The target was 3-deoxy-7-phosphoheptulonate synthase from Streptococcus.

Target sequence: MAHVILRGAMNEYGKNEPNFYYETLLNAIERYENLGLDNPFILIDTNHDNSGKQYMEQIRIVRQSLLNRDWNEKIKKTVRGFMIESYLADGRQNQPEVFGCSITDPCLGWENTVALVEEIYTTLTK

Starting binder sequence: MAEELREELRRALEAAREDDDFLIIVIVIAPDSPEKLEQVGEKMRSLMERLKQLGAENVEVLFAVRTTNEKVSDRLLKLLAEINREADERR

Here is the predicted structure of the unmutated complex.
């Protein structure tokens, strides 16, 4: 019965309301504890409403979330994943001029995606 | 489109919960040409090989695709399945 918060963001067609912030996470965790849920699992969507259409914000959101985990044991036990939106090239374009660049949501390009995934891994395995 | 992505996320979350792993889901824009598909596949495999060299334990990386269409090519789905399966075998 344990519920998992799948999205850190509102829908991509609605309001841009980030919800990866420290206090927001603590409130969510408290709600799950009050419901008696064991082993909750929070996955942070690092793009969409959390990034506010700034594709490099995915990197900052990851870094902030990892710091929040280090500062609070409840967050560390419950924030256990990220979703990263990626493509071949950084950013977004209105017309298909740049190979492998998104024409929809802004994306982290592959070089930055690799660096970010490696950063997450090395941070978590210390 | 959104329904398919949500189901992939649900399955990934359930697996990570069972294994007590940290989960990184890399959502890639669905390639719309054979050239892009080939490059995406090469990039995905290269990342998984690099993570293997780093000794990735307790951190699971899964690839998912996002499309604005209701359908994803069979070739892309097969590639995704192969890469995710190969990652499991390499651990």
């Amino acid at each position: 019965m344990a519920h998992v918060i799948l999205r850190g963001a509102m829908n991509e067609y609605g309001k841009n309301e980030p919800n990866f912030y420290y206090e927001t996470l603590l409130n969510a965790i408290e709600r799950y504890e009050n419901l008696g849920l064991d082993n909750p699992f929070i996955l942070i969507d690092t793009n969409h409403d959390n990034s506010g259409k700034q594709y490099m914000e995915q990197i900052r959101i990851v870094r902030q979330s990892l710091l929040n985990r280090d500062w609070n044991e409840k967050i560390k036990k419950t924030v256990r994943g990220f979703m990263i939106e990626s493509y071949l090239a950084d950013g977004r374009q209105n017309q298909p001029e740049v190979f492998g660049c998104s024409i929809t949501d802004p994306c982290l390009g592959w070089e930055n995606t690799v660096a970010l995934v490696e950063e997450i891994y090395t941070t978590l395995t210390k | 489109m959104a329904e398919e992505l949500r189901e992939e996320l649900r399955r990934a979350l359930e697996a990570a919960r069972e294994d007590d792993d940290f989960l990184i889901i890399v959502i890639v824009i669905a390639p719309d040409s054979p050239e892009k598909l080939e490059q995406v596949g090469e990039k995905m495999r290269s990342l998984m090989e690099r993570l293997k060299q780093l000794g990735a334990e307790n951190v699971e990386v899964l690839f998912a695709v996002r499309t604005t269409n209701e359908k994803v090519s069979d070739r892309l789905l097969k590639l995704l399945a192969e890469i995710n399966r190969e990652a499991d075998e390499r651990r």

All structures and binding outcomes described here came from computed models, not from measurements.

The first variant, L9I/L13R/I27V, was worth a look because it left predicted binding about where it had been. In the binder's first helix, I9 made new contacts with target H3 and L43, while R13 gave up target L43 and hydrogen-bonded to the backbone of target A2 and N39. In the first strand, V27 kept its backbone bonds but no longer reached target M83. Gains and losses may have cancelled, and the starting design remained the reference.

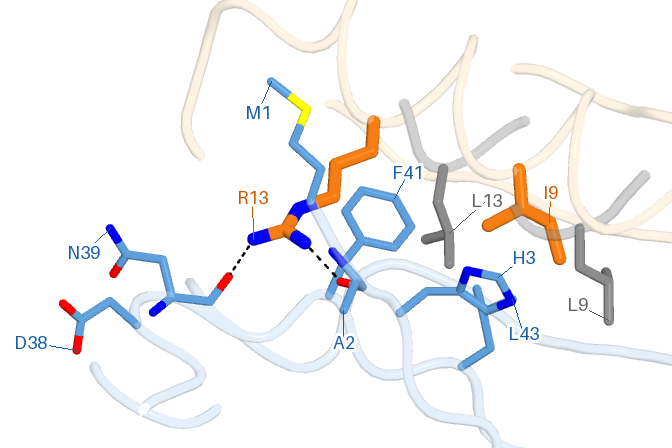
L13R and L9I near target M1, A2, H3, N39, F41 and L43, with the old binder laid onto the new pose (old side chains gray, new ones orange, target residues blue). Only one of the repeated predictions is pictured each time, with dashes for its possible hydrogen bonds; the discussion ignores those that don't recur across predictions.

The D20Y/K43F variant showed essentially unchanged binding in the model. Binder loop residue 20 traded its salt bridge with target R80 for a backbone hydrogen bond to it and contacts with target H3 and F41. In the second helix, F43 lay against target S86, W110, T113 and V114. However, binder L13 and A16 lost target F41, perhaps offsetting the new aromatic packing.

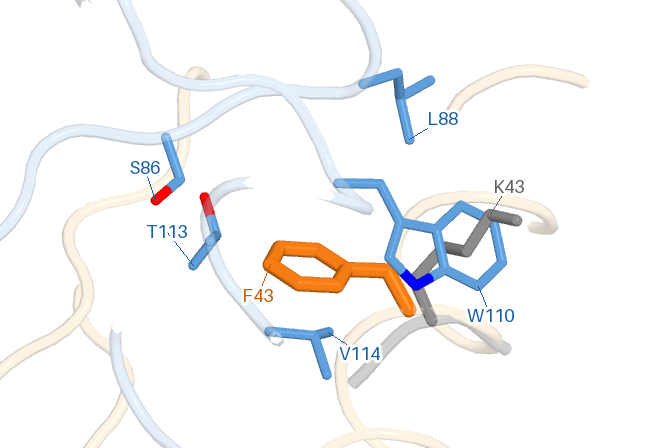
K43F beside target S86, L88, W110, T113 and V114.

Computed for D21N/F22K/Q39E: tighter binding to the target. Binder F22 had nestled among target R69, R80, G81, F82, I120 and L124, whereas K22 made only a backbone bond to R80. Its loop neighbor N21 gained a hydrogen bond to the backbone of target L124, and E39, in the second helix, touched target L88 and F99 as glutamine had.

The pose also shifted. The binder's first strand slid by one residue, so that I24, V26 and A30 supplied backbone bonds formerly made by L23, I25 and I29, and L23 took over part of the site vacated by F22. The new register may have fitted better, although no single replacement could be credited. This variant became the reference.

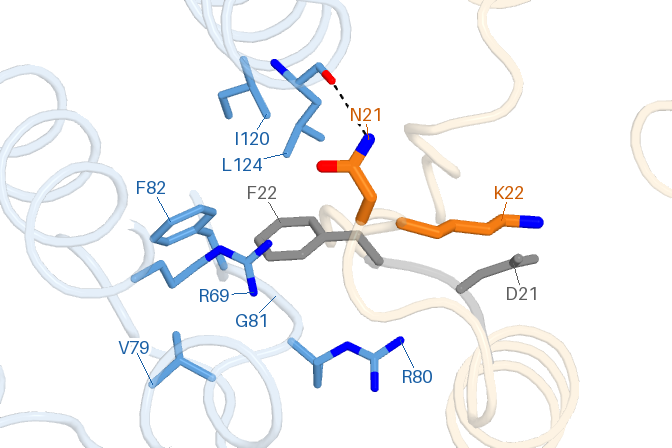
F22K and D21N near target R69, R80, F82, I120 and L124.

V26I/V40E/R50V merited attention because it impaired predicted binding. Strand residue I26 kept the contacts of valine. In the second helix, E40 left target L88 for F99, and V50 touched target W110 but could not form arginine's salt bridge with target E118. Placing a carboxylate beside hydrophobic residues while removing a charge pair was a plausible cause, and the reference was kept.

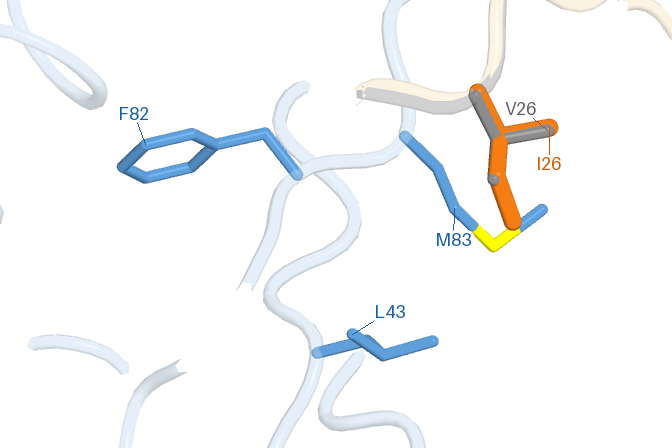
V26I beside target L43, F82 and M83.

The L23F/E39D/R50K variant showed poorer modelled binding. Binder F23 added target G81, F82 and I120 to leucine's partners, and K50 preserved the salt bridge with target E118. The shorter D39, however, lost target L88 and F99, and binder R17 lost target F41 and R80. More contacts at one position did not ensure a better interface.

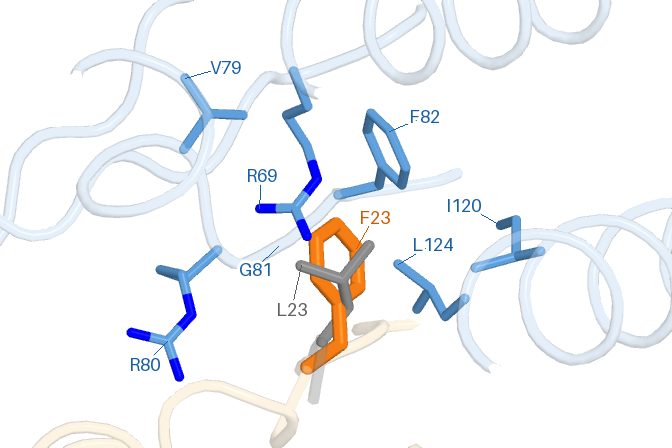
L23F among target R69, R80, G81, F82, I120 and L124.

For L23P/V61T, the computation gave weaker binding. Binder P23 retained target L124 but lost R69 and R80; proline also lacks an amide hydrogen and generally suits strands poorly. In the second strand, T61 gained a hydrogen bond to target Y121, where valine had only grazed target V117. That bond evidently did not make up for the other changes.

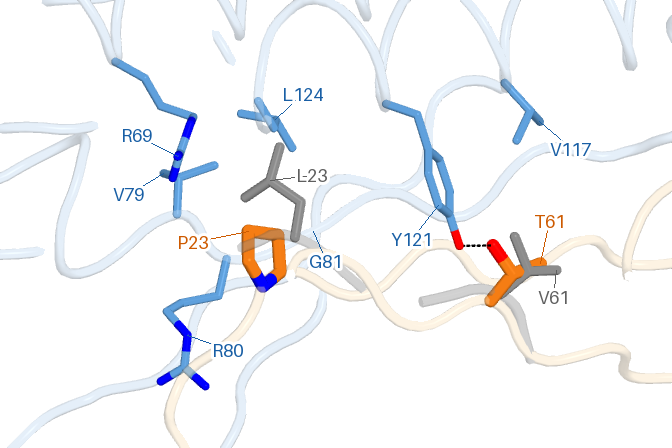
L23P and V61T with target R69, R80, V117, Y121 and L124.

D20Q/R50N/L54R was instructive because it hardly moved predicted binding. Binder Q20 removed a negative charge near target E73 and kept the backbone bond to target R69. N50 held target E118 through a hydrogen bond in place of the salt bridge, while R54, further along the second helix, largely withdrew from target E118 and Y121. Relief of repulsion may have balanced these losses. The reference did not change.

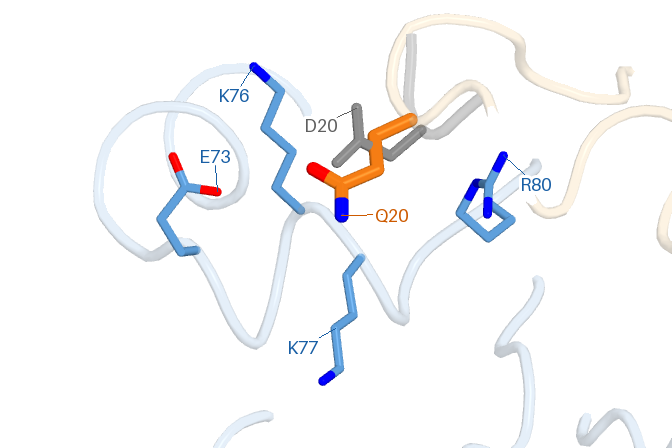
D20Q near target E73, K76, K77 and R80.

The D19L/D20M variant displayed poorer binding in the prediction. Binder L19 kept the backbone bond to target R80, but M20 left target R69 and K76 and also bonded to R80. Binder A16 and R17 lost contacts nearby. Two hydrophobic side chains may have been a poor match for a loop facing so many charged residues.

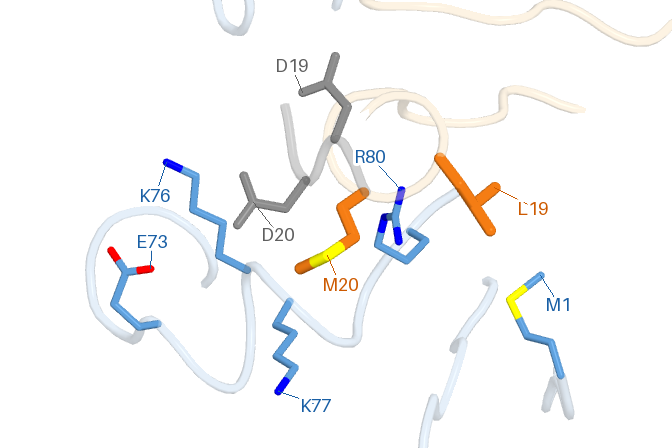
D20M and D19L near target M1, E73, K76, K77 and R80.

Computed for A30S/K36R/R66M: practically unaltered binding. Binder S30, just past the first strand, lost the backbone bond to target S86, and R36 in the second helix kept target F99 but not G100. In the second strand, M66 gave up salt bridges with target E85 and D105. These interactions seemed dispensable, though a new salt bridge between binder D20 and target K77 may have compensated.

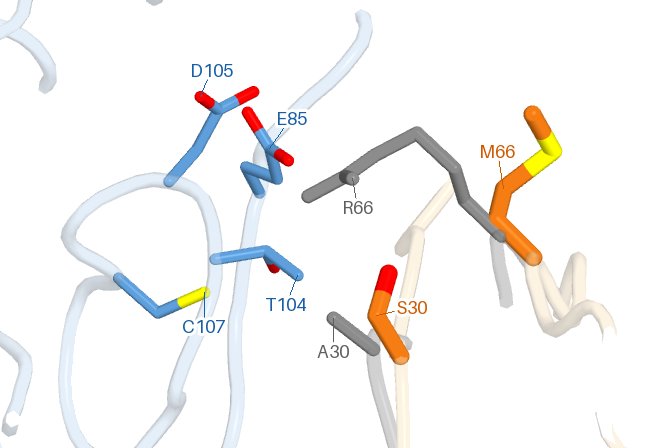
A30S and R66M near target E85, T104, D105 and C107.

I29K/E39A/N58L deserved a look because it reduced predicted binding. Each position lost a target partner: Y87 for strand residue 29, L88 for helix residue 39 and Y121 for loop residue 58. Binder A30 and P31 lost contacts too. As with E39D, shortening residue 39 accompanied a decline, suggesting that its reach mattered, although neither replacement was tested alone.

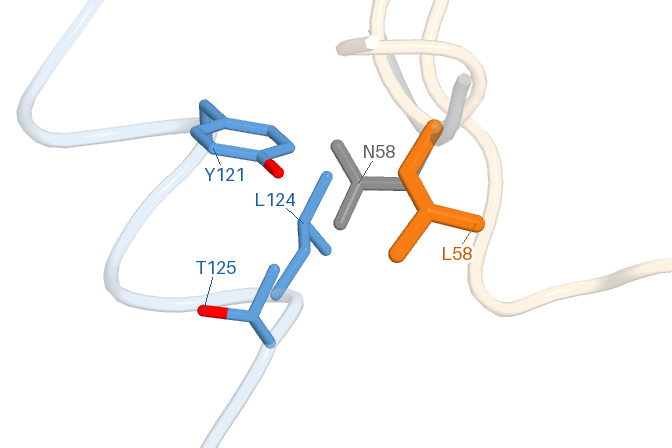
N58L beside target Y121, L124 and T125.

The D19E/L23S/L54K variant was modelled as binding more poorly. Binder E19 kept its backbone bond to target R80, and K54 still lay against target E118 and Y121, though without the backbone bond to Y121. The small, polar S23 lost target R69 and L124. With phenylalanine and proline also appearing in weaker variants, leucine seemed to offer the right size and shape here.

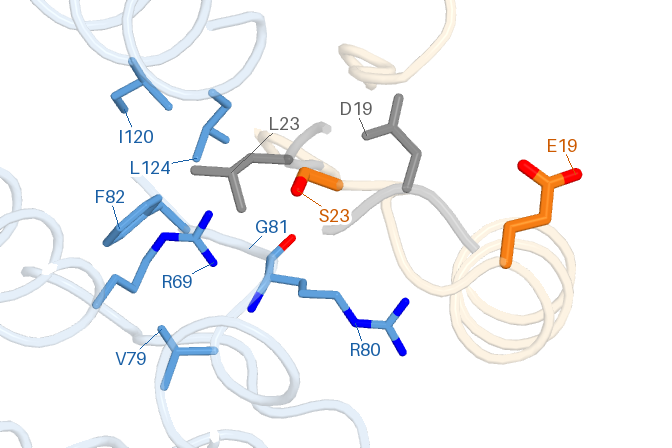
L23S and D19E near target R69, R80, F82, I120 and L124.

For D19L/V61W, computed binding was far weaker. Binder L19 again kept its bond to target R80, and W61 made no lasting contact with the target. Elsewhere, binder L9, R17 and D20 lost interactions with target H3, R80 and R69, respectively. The bulky tryptophan may have disturbed the binder's own packing, but the contacts did not account for so large a drop.

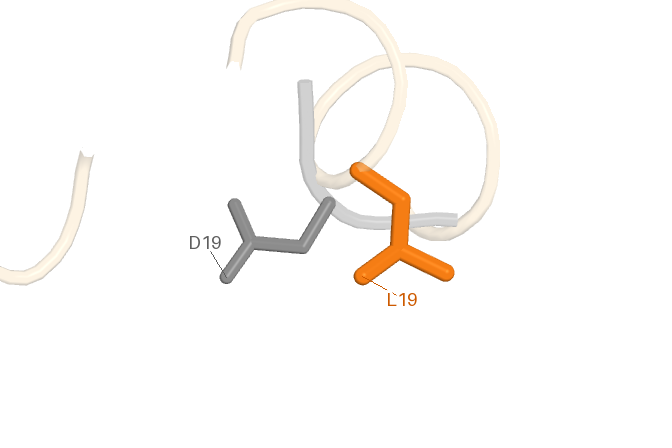
D19L, with the old binder laid onto the new pose and no target residue close enough to be drawn.

L9V/R17E was of interest because it had little effect on predicted binding. Binder V9 still met target H3 and L43. Despite the charge reversal, loop residue E17 kept target M1 and F41 and the backbone bond to R80, and it added a hydrogen bond to target N39. Position 17 apparently did not depend on a positive charge. The reference was retained.

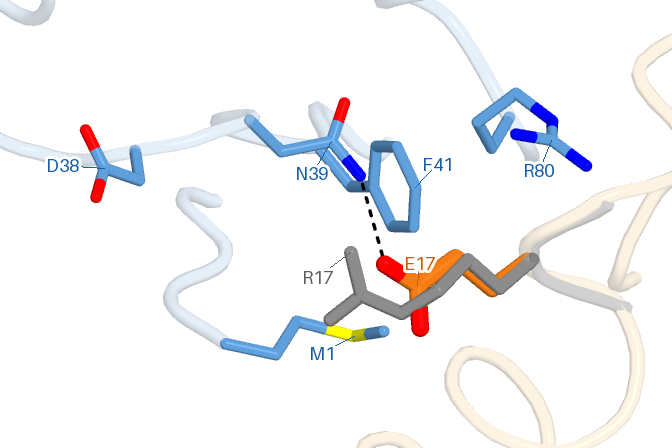
R17E near target M1, D38, N39, F41 and R80.

The D32N/K36E/L54V variant showed much the same modelled binding as the reference. Binder loop residue N32 hydrogen-bonded to the backbone of target C101 and I103, and E36 to target Y87 and the backbone of G100. V54 kept target Y121 but lost E118. The added polar bonds brought no net gain, perhaps because binder R17 and A30 lost backbone bonds at the same time.

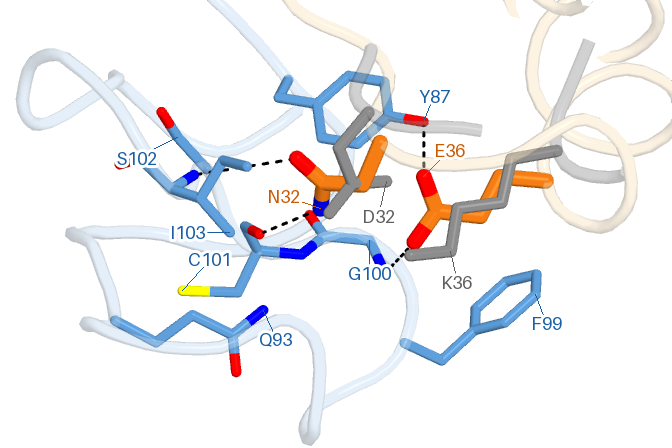
D32N and K36E beside target Y87, F99, G100, C101 and I103.

Computed for D19N/I24S: weaker binding. Both binder positions kept their backbone bonds, N19 to target R80 and S24 to target R80 and F82, although binder L9 and A30 each lost a contact. The interface offered little explanation, but serine favors strands less than isoleucine does. Every variant lacking D19 had also fared worse, always with other replacements present.

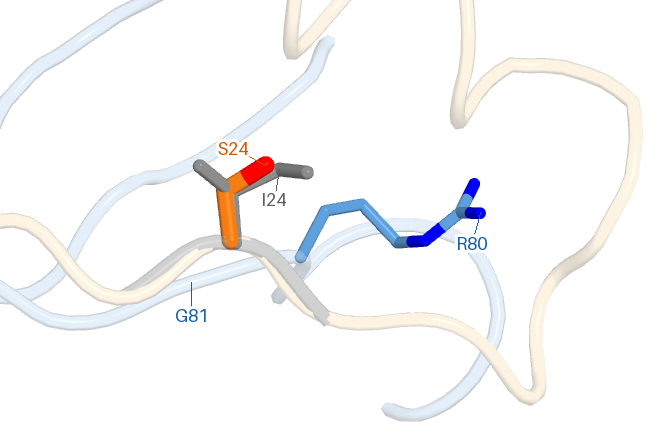
I24S beside target R80 and G81.

L9I/A30P repaid a look because it improved predicted binding. Binder I9 touched target H3 and L43, as leucine had. P30 exchanged alanine's backbone bond to target S86 for packing against target Y87 and C107, while binder V40 and K43 gained target Y87 and L88. The proline ring may have stiffened the loop and supplied a nonpolar surface that serine had not, although its effect was not separated from that of L9I. This variant became the reference.

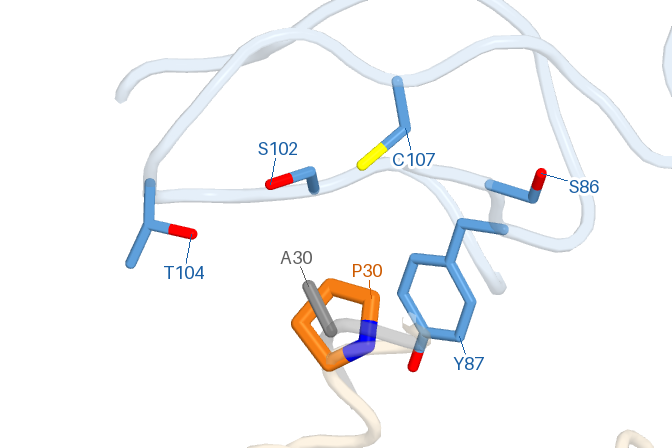
A30P near target S86, Y87, S102, T104 and C107.

The I29V/L54M variant showed no clear change in computed binding. Binder V29 touched target S86 instead of Y87 and W110, while M54 kept target Y121 and added E118. Both positions appeared to tolerate a conservative hydrophobic exchange, and the reference stood.

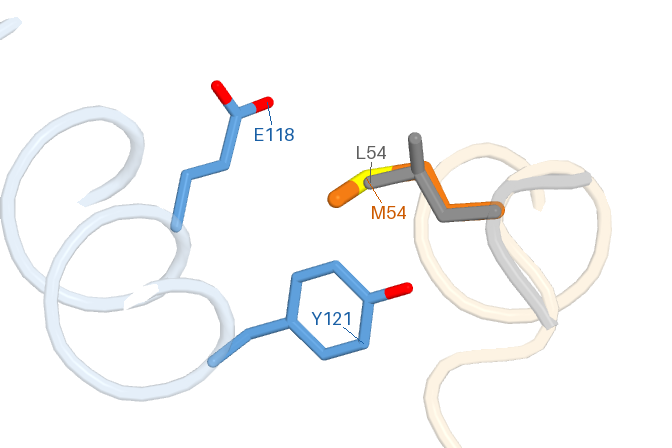
L54M beside target E118 and Y121.

The best design overall therefore carried L9I/D21N/F22K/A30P/Q39E. It was predicted to bind far better than the starting design, with a confidently modelled interface.

Final binder sequence: MAEELREEIRRALEAAREDDNKLIIVIVIPPDSPEKLEEVGEKMRSLMERLKQLGAENVEVLFAVRTTNEKVSDRLLKLLAEINREADERR

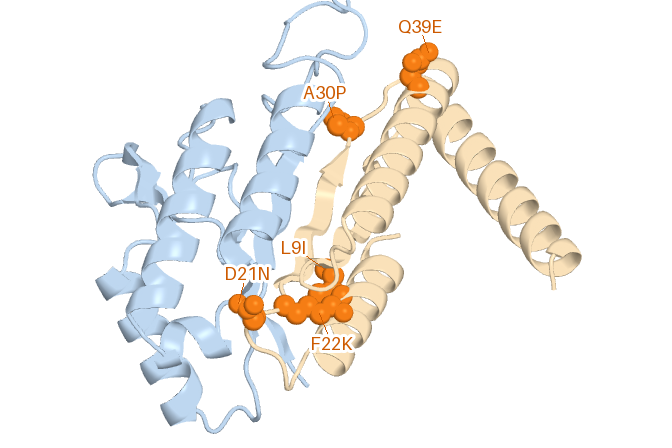
The final complex, with the target pale blue, the binder pale orange and side chains that differ from the start shown as orange spheres.

The predictions favored a binder that paired a strand with the target, using the backbone of binder I24, V26 and V28 to bond with target R80, F82, I84 and S86. Aliphatic, strand-forming side chains suited this stretch, with leucine at 23 against target R69, R80 and L124. Before the strand, the favored loop had aspartate at 19, asparagine at 21 reaching target L124, and lysine rather than phenylalanine at 22. After it, proline at 30 covered target Y87 and C107.

On the flanks, aliphatic residues at binder 9 and 13 covered target H3, F41 and L43. The second helix offered a long side chain at 39 and valine at 40 to target L88, leucines at 47 and 51 to target W110, V114 and V117, and a polar partner at 50 to target E118. Binder positions 17, 36, 54 and 66 appeared more forgiving.

Although replacements were always tested in combination, the predictions argued against replacing binder D19, L23 or V61, shortening E39, making the 19–20 pair hydrophobic, or putting serine at 24, lysine at 29 or glutamate at 40. Extra hydrogen bonds or larger side chains were no guarantee of better predicted binding.